Biochemist: What is the target, and where does the binder sit?

Structural biologist: It is a bacterial GerMN domain-containing protein. A 63-residue helical minibinder lies across a site made of strands, helices and loops. Every structure and every change in binding here is a prediction, not a measurement.

Biochemist: The target sequence is: MGEMVQKANKPVSSARICLLSILCLFLWTGCEDSNSPKTVARGDQAHSEKSPDRIIVHLYFSDSDNSFLISEERSLSARIRPEALGFQIMNALLEGPKQTLERTIPEGTLLRGFYILQNHTAYVDLSREIREHHPGGAKSELMTIYSIVNSLILNIPEIETVKILVEGKEETTLAGHVDLRFPFRANMLFVR

The starting binder is: QEEEEKDYKEMYKFMKKMLKKHGSGKSSKSVKSHALKIFRYYKRHGLDPEDFKEFLEDYLENQ

The two are predicted to dock like this:
């Protein structure tokens, strides 16, 4: 267990953060032929298409039993930088599911900031409602956390871990149970 | 290392076979994109490919 985590951290976290982040961004956006002519043909190419480029992301919300995270599709703009995409993902999560799934983040929670650092950690700064309106309990706290973490990491390859802040500060726990002092990796045991 | 690469290559082939059986179309394209994102995460972090197989089978069954 620890050896695999150390191996995964070592190649990504130490030597290549700045360069790999930039290159991954170009490679990712390269699927849309974004390498060279978009700045030159900005008006003409956008005008010749019927709709803007879109990407499909998969947001993770709770099932009715609060046991698993189930994906729900969203269509977002493909031109958005990774931080802008993360901002959109977080706002969509805060809005909640559009179909039969259940919310994982208390209503009224606001996104205060979203940043991706050079070490591939995304910082998500949320308003106090994430704690104050949380139903509590270890299971519900984990569902809230991994809804956020999995929705970011699995859709944005530049993100390896997610750090959650509340009102700009590190909190010891989310709502009494789950430790927030360390960044999180995706947790695939919840994903169905 | 060599054994792990063989396992992910076999799982990638399994994934492509399952996705081909799932079908084509716009919603099928989104399903393929999601499965591929999950697979890349498993491979990048050295996660157990058998766990990915279980995810994929459940995911496609509910699509």
């Amino acid at each position: 267990m620890g050896e695999m985590v150390q191996k995964a951290n070592k190649p990504v976290s130490s030597a290549r953060i700045c360069l790999l982040s930039i290159l991954c961004l170009f490679l990712w956006t390269g699927c849309e032929d974004s390498n060279s002519p978009k700045t030159v043909a900005r008006g003409d190419q956008a005008h010749s298409e019927k709709s803007p480029d879109r990407i499909i992301v998969h947001l993770y919300f709770s099932d009715s039993d609060n046991s698993f995270l189930i994906s729900e599709e969203r269509s977002l703009s493909a031109r958005i930088r990774p931080e802008a995409l993360g901002f959109q993902i977080m706002n969509a999560l805060l809005e909640g599911p559009k179909q039969t799934l259940e919310r994982t983040i208390p209503e009224g929670t606001l996104l205060r900031g979203f940043y991706i650092l050079q070490n591939h950690t995304a910082y998500v700064d949320l308003s106090r409602e994430i704690r104050e309106h949380h139903p509590g309990g270890a299971k519900s706290e984990l569902m809230t956390i991994y809804s956020i973490v999995n929705s970011l990491i699995l859709n944005i390859p530049e993100i390896e871990t997610v750090k959650i802040l509340v009102e700009g500060k590190e909190e010891t726990t989310l709502a009494g149970h789950v430790d927030l002092r360390f960044p999180f990796r995706a947790n695939m045991l919840f994903v169905r | 290392q060599e054994e792990e690469e063989k396992d992910y290559k076999e799982m990638y082939k399994f994934m492509k076979k399952m996705l081909k059986k799932h079908g084509s179309g716009k919603s099928s394209k989104s399903v393929k994109s999601h499965a591929l994102k999950i697979f890349r995460y498993y491979k990048r972090h050295g996660l157990d490919p058998e766990d990915f197989k279980e995810f994929l089978e459940d995911y496609l069954e509910n699509q």

Does the replacement Y41E, in the binder's second helix, favour binding or disfavour it?

Structural biologist: It strongly disfavours predicted binding. Y41 rests against target I153, L154, A186 and M188 and hydrogen-bonds to the A186 backbone. With glutamate, the binder cannot be placed reliably, probably because a charge suits this hydrophobic patch poorly.

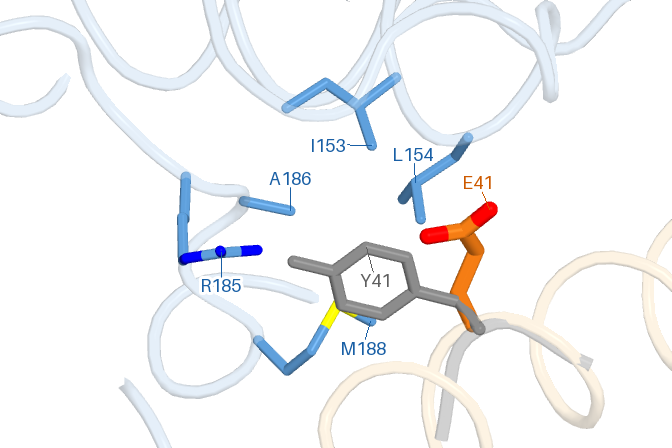
Binder Y41E near target I153, L154, A186 and M188, with the old side chain gray, the new one orange and target residues blue. These views use one predicted model apiece and draw its polar contacts as dashes; some don't hold up in repeat predictions, and the text doesn't count them.

Biochemist: What's the verdict on K43Y, in the same helix?

Structural biologist: Favourable: predicted binding improves. The lysine has no lasting partner, whereas tyrosine lies against target R16 and L20, with a backbone hydrogen bond to R16. The binder repositions, and its E4 and D7 gain salt bridges to R16, so the benefit may extend beyond the ring. This becomes the parent sequence, on which the next variant is built.

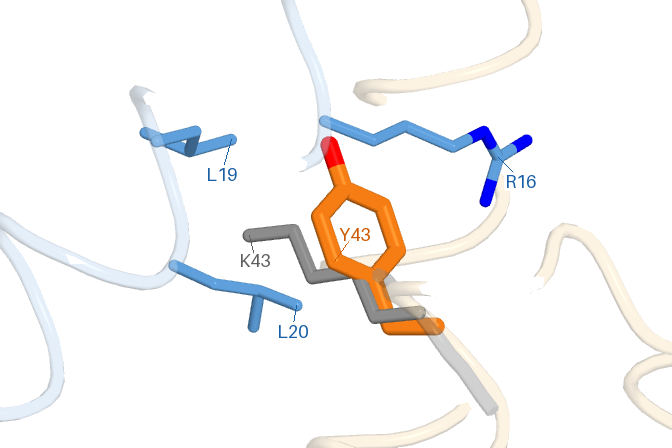
Binder K43Y with target R16, L19 and L20.

Biochemist: Tell me if Y8L, G46Y and D58W together compromise binding.

Structural biologist: Yes, predicted binding is badly compromised. In the parent sequence, Y8 touches target L23, loop residue G46 grazes target K10 and R16, and D58 pairs with target R192. The variant has no dependable placement, and no single replacement can be blamed.

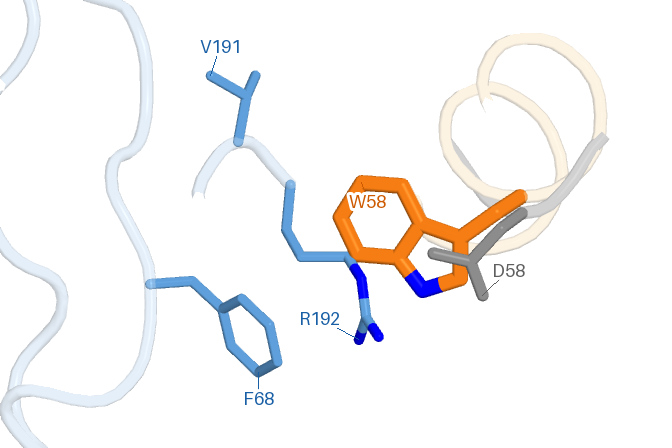
Binder D58W with target F68, V191 and R192.

Biochemist: Does F55Y, in the third helix, favour binding or disfavour it?

Structural biologist: Disfavours it, by prediction. F55 nestles against target M188 and V191. Tyrosine hydrogen-bonds to both backbones, but the binder moves and its K37 leaves target L154. Accommodating the hydroxyl may cost more than those bonds return.

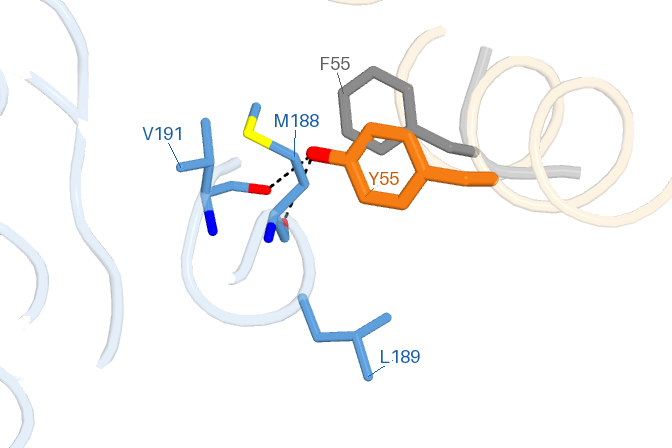
Binder F55Y with target M188, L189 and V191.

Biochemist: What's the verdict on K37R, in the second helix?

Structural biologist: Unfavourable, with weaker predicted binding. Lysine lies along target H58 and L154; arginine instead hydrogen-bonds to target N155 and the I56 backbone. The binder shifts, and its R44, H45 and F55 lose contacts. Nonpolar contact may matter more here than polar bonds.

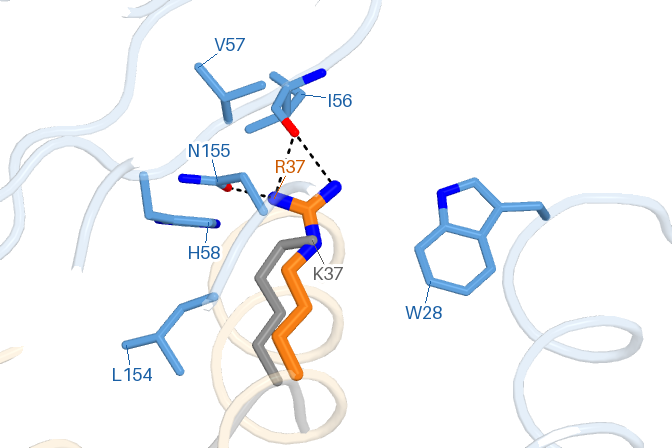
Binder K37R with target I56, H58, L154 and N155.

Biochemist: Tell me if K29R compromises binding.

Structural biologist: It doesn't; it greatly strengthens predicted binding. Early in the second helix, lysine only brushes target E32, while arginine forms a salt bridge with target E73, plausibly helped by its broad, far-reaching charged group. Binder E4 also gains contact with target A15, and binder R44 bonds to the target's P157 backbone. R29 joins the parent sequence.

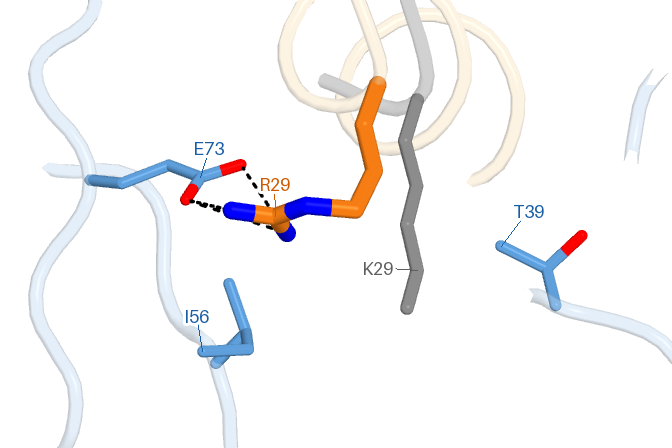
Binder K29R with target T39, I56 and E73.

Biochemist: Do K16Q, R29F and S30G favour binding or disfavour it?

Structural biologist: They heavily disfavour modelled binding. Binder position 16 has no stable contact either way. F29 trades the salt bridge to target E73 for contact with target I56, and G30 loses serine's hydrogen bond to E73. Releasing that glutamate is a likely cause, though the replacements aren't separated.

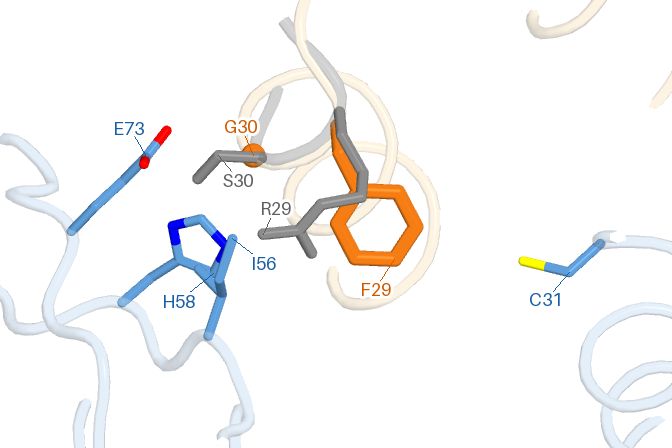
Binder R29F and S30G with target I56, H58 and E73.

Biochemist: Your verdict on K20M, Y59R and N62D?

Structural biologist: Unfavourable, with much weaker binding expected. Binder position 20 stays unengaged. In the third helix, Y59 and N62 both lean on target R192; R59 hardly reaches it and D62 lets go. Repulsion between the arginines may contribute, but the binder also moves, and its E4 loses contacts.

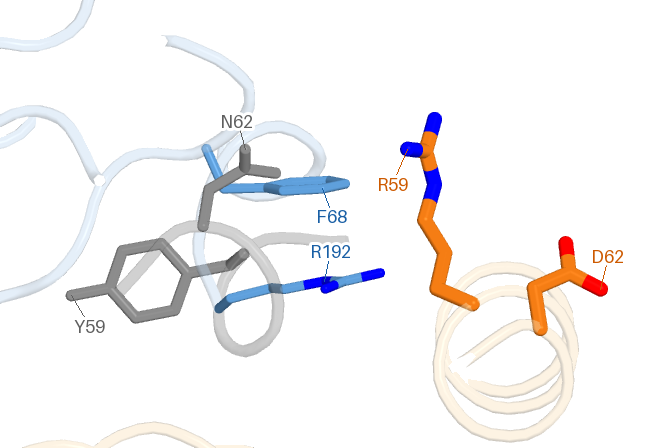
Binder Y59R and N62D with target F68 and R192.

Biochemist: Tell me if I38T, in the second helix, compromises binding.

Structural biologist: Yes, severely, in the prediction. Both side chains touch target M188, but the binder resettles, separating its H34, Y41 and D51 from target S71, M188 and K7, respectively. A polar hydroxyl probably fits poorly beside methionine.

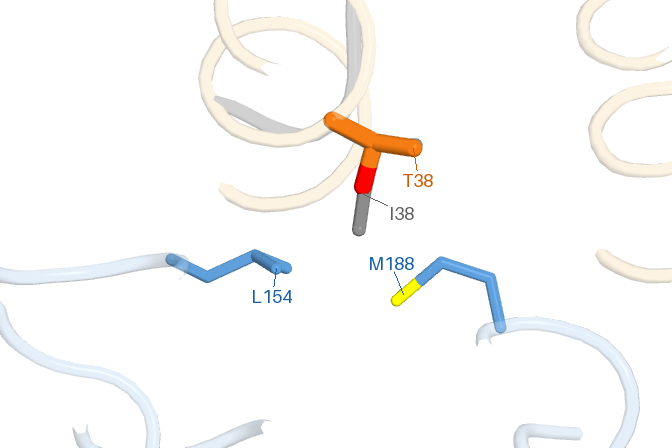
Binder I38T with target L154 and M188.

Biochemist: Do Y8I, R40Y and F55A favour binding or disfavour it?

Structural biologist: They sharply disfavour computed binding. Beforehand, Y8 meets target L23, R40 skims target L20 and W28, and F55 covers target M188 and V191. Afterwards, no trustworthy arrangement emerges. Removing the rings at 8 and 55 could cost hydrophobic contact, but individual effects are unresolved.

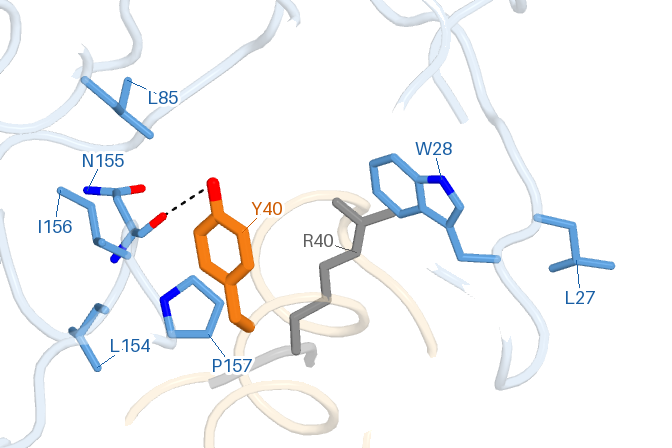
Binder R40Y with target W28, L154, N155 and P157.

Biochemist: What's the verdict on Y59I alone?

Structural biologist: Unfavourable, with far weaker predicted binding. Isoleucine still touches target R192, although a flat ring may suit arginine better. Binder E4 loses target S13, A15 and R16, while binder R44 gains a salt bridge to target E160. The local contacts don't explain so large a drop.

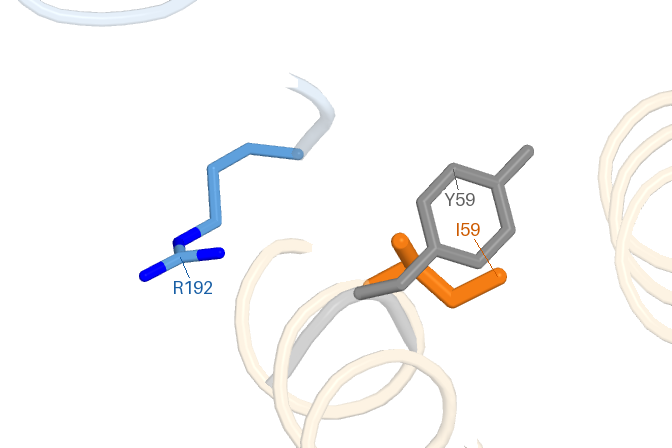
Binder Y59I with target R192.

Biochemist: Tell me if Y12N, R29N and Y59F compromise binding.

Structural biologist: Yes, modelled binding suffers greatly. Binder position 12 has no regular partner before or after. N29 gives up the salt bridge to target E73, and as the binder shifts, F59 meets target H58 instead of R192. The lost charge pair may matter, but it isn't isolated.

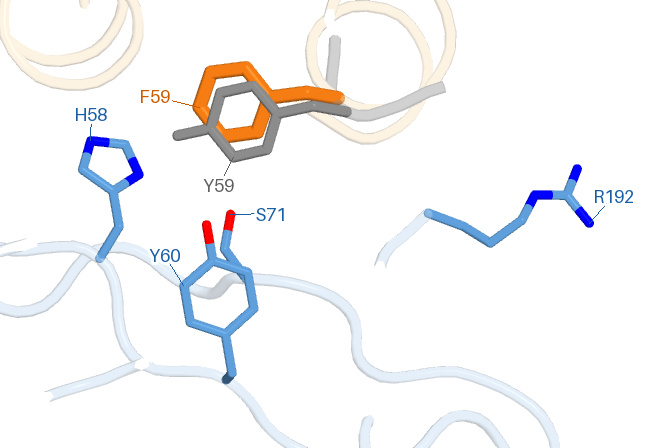
Binder Y59F with target H58, Y60, S71 and R192.

Biochemist: Does L47Q, in the loop after the second helix, favour binding or disfavour it?

Structural biologist: It is predicted to disfavour it strongly. Leucine only grazes target K10, and glutamine holds nothing steadily, yet the binder moves and its E4 loses contacts. Perhaps leucine supports the binder's own fold; its target contacts offer little explanation.

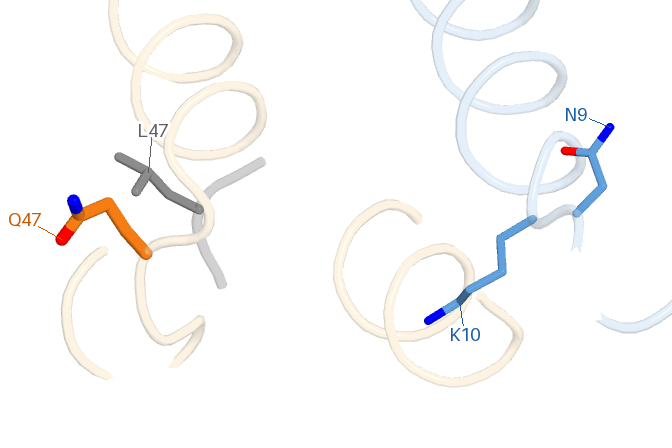
Binder L47Q with target N9 and K10.

Biochemist: And the verdict on K32H, in the second helix?

Structural biologist: Unfavourable: expected binding weakens. Neither residue engages the target consistently. Binder E4 loses target A15, and binder R44 loses target L20 and its bond to the P157 backbone, suggesting an indirect effect.

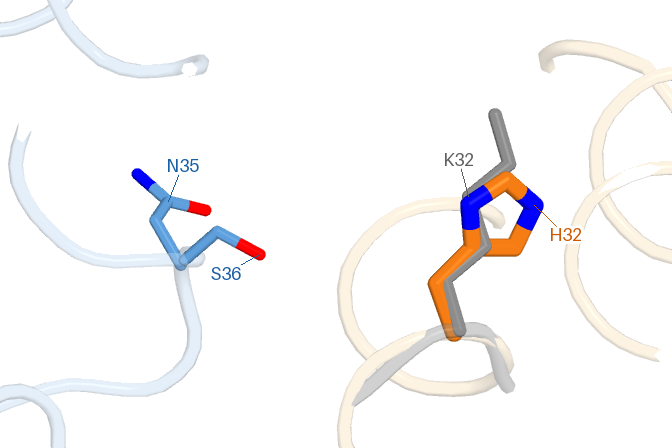
Binder K32H with target N35 and S36.

Biochemist: Tell me if K37L, I38V and F55W compromise binding.

Structural biologist: They don't; predicted binding strengthens. L37 keeps lysine's contacts with target H58 and L154 and adds N155. V38 stays against target M188, as does W55, which also hydrogen-bonds to the target backbone at M188 and V191. The binder shifts, and its E4 and D7 lose contacts with target R16. Better hydrophobic fit may outweigh that, but no replacement earns the credit alone, and tyrosine at 55 makes similar bonds without benefit. All three enter the parent sequence.

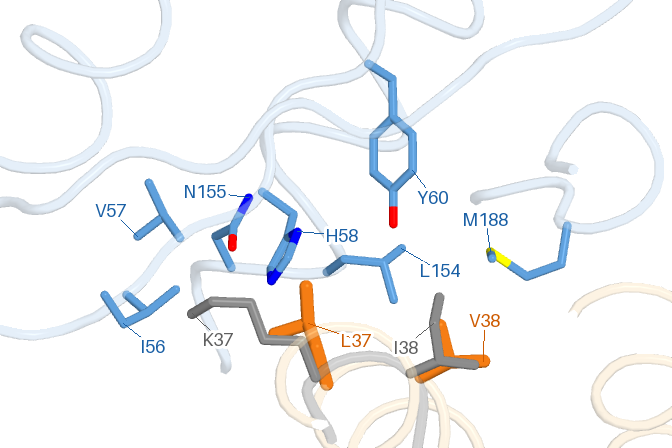
Binder K37L and I38V with target H58, L154, N155 and M188.

Biochemist: Does D58E, in the third helix, favour binding or disfavour it?

Structural biologist: Neither, it seems: predicted binding is about the same. Glutamate preserves the salt bridge to target R192 and also lies against it, while binder N62 loses touch with that arginine. These changes may cancel, and the parent sequence keeps D58.

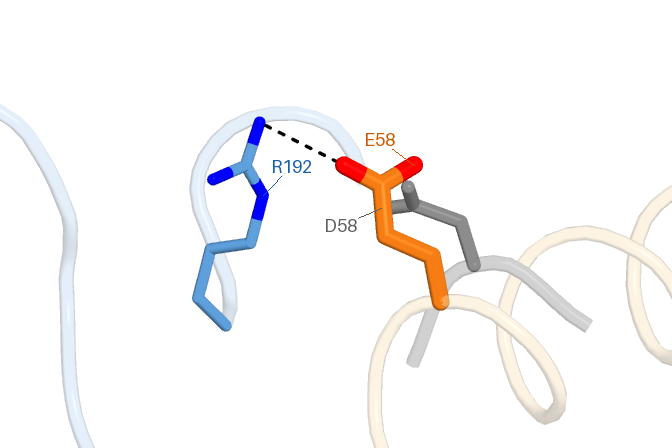
Binder D58E with target R192.

Biochemist: Which design is best overall?

Structural biologist: The one carrying K29R, K37L, I38V, K43Y and F55W. Its predicted binding is far better than the starting binder's, and its interface is modelled with confidence. Its sequence is: QEEEEKDYKEMYKFMKKMLKKHGSGKSSRSVKSHALLVFRYYYRHGLDPEDFKEWLEDYLENQ

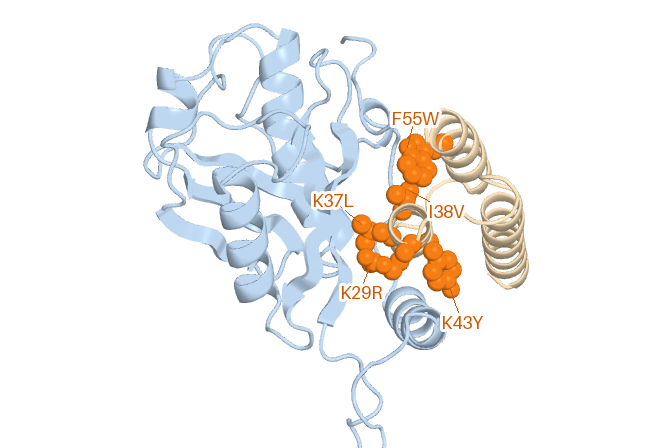
The final complex, with the target pale blue, the binder pale orange and side chains that differ from the start as orange spheres.

Biochemist: So what does this target want from a binder?

Structural biologist: The predictions favour a hydrophobic centre with polar partners around it. Binder Y41 supplies a ring against target I153, L154, A186 and M188. Nonpolar side chains at binder 37 and 38, combined with tryptophan at 55, cover target H58, L154 and M188.

Around that centre, they favour binder arginine at 29 for target E73, and an acid at 58 and tyrosine at 59 for target R192. Binder S33 and H34 hydrogen-bond to target H58 and Y60, respectively. Tyrosine at binder 43 helps when introduced, though it isn't among the final contacts.

They argue against charge at binder 41, a hydroxyl at 38 or 55, arginine at 37 and isoleucine at 59. They also favour keeping binder K32 and L47, since a residue with little target contact isn't necessarily free to change.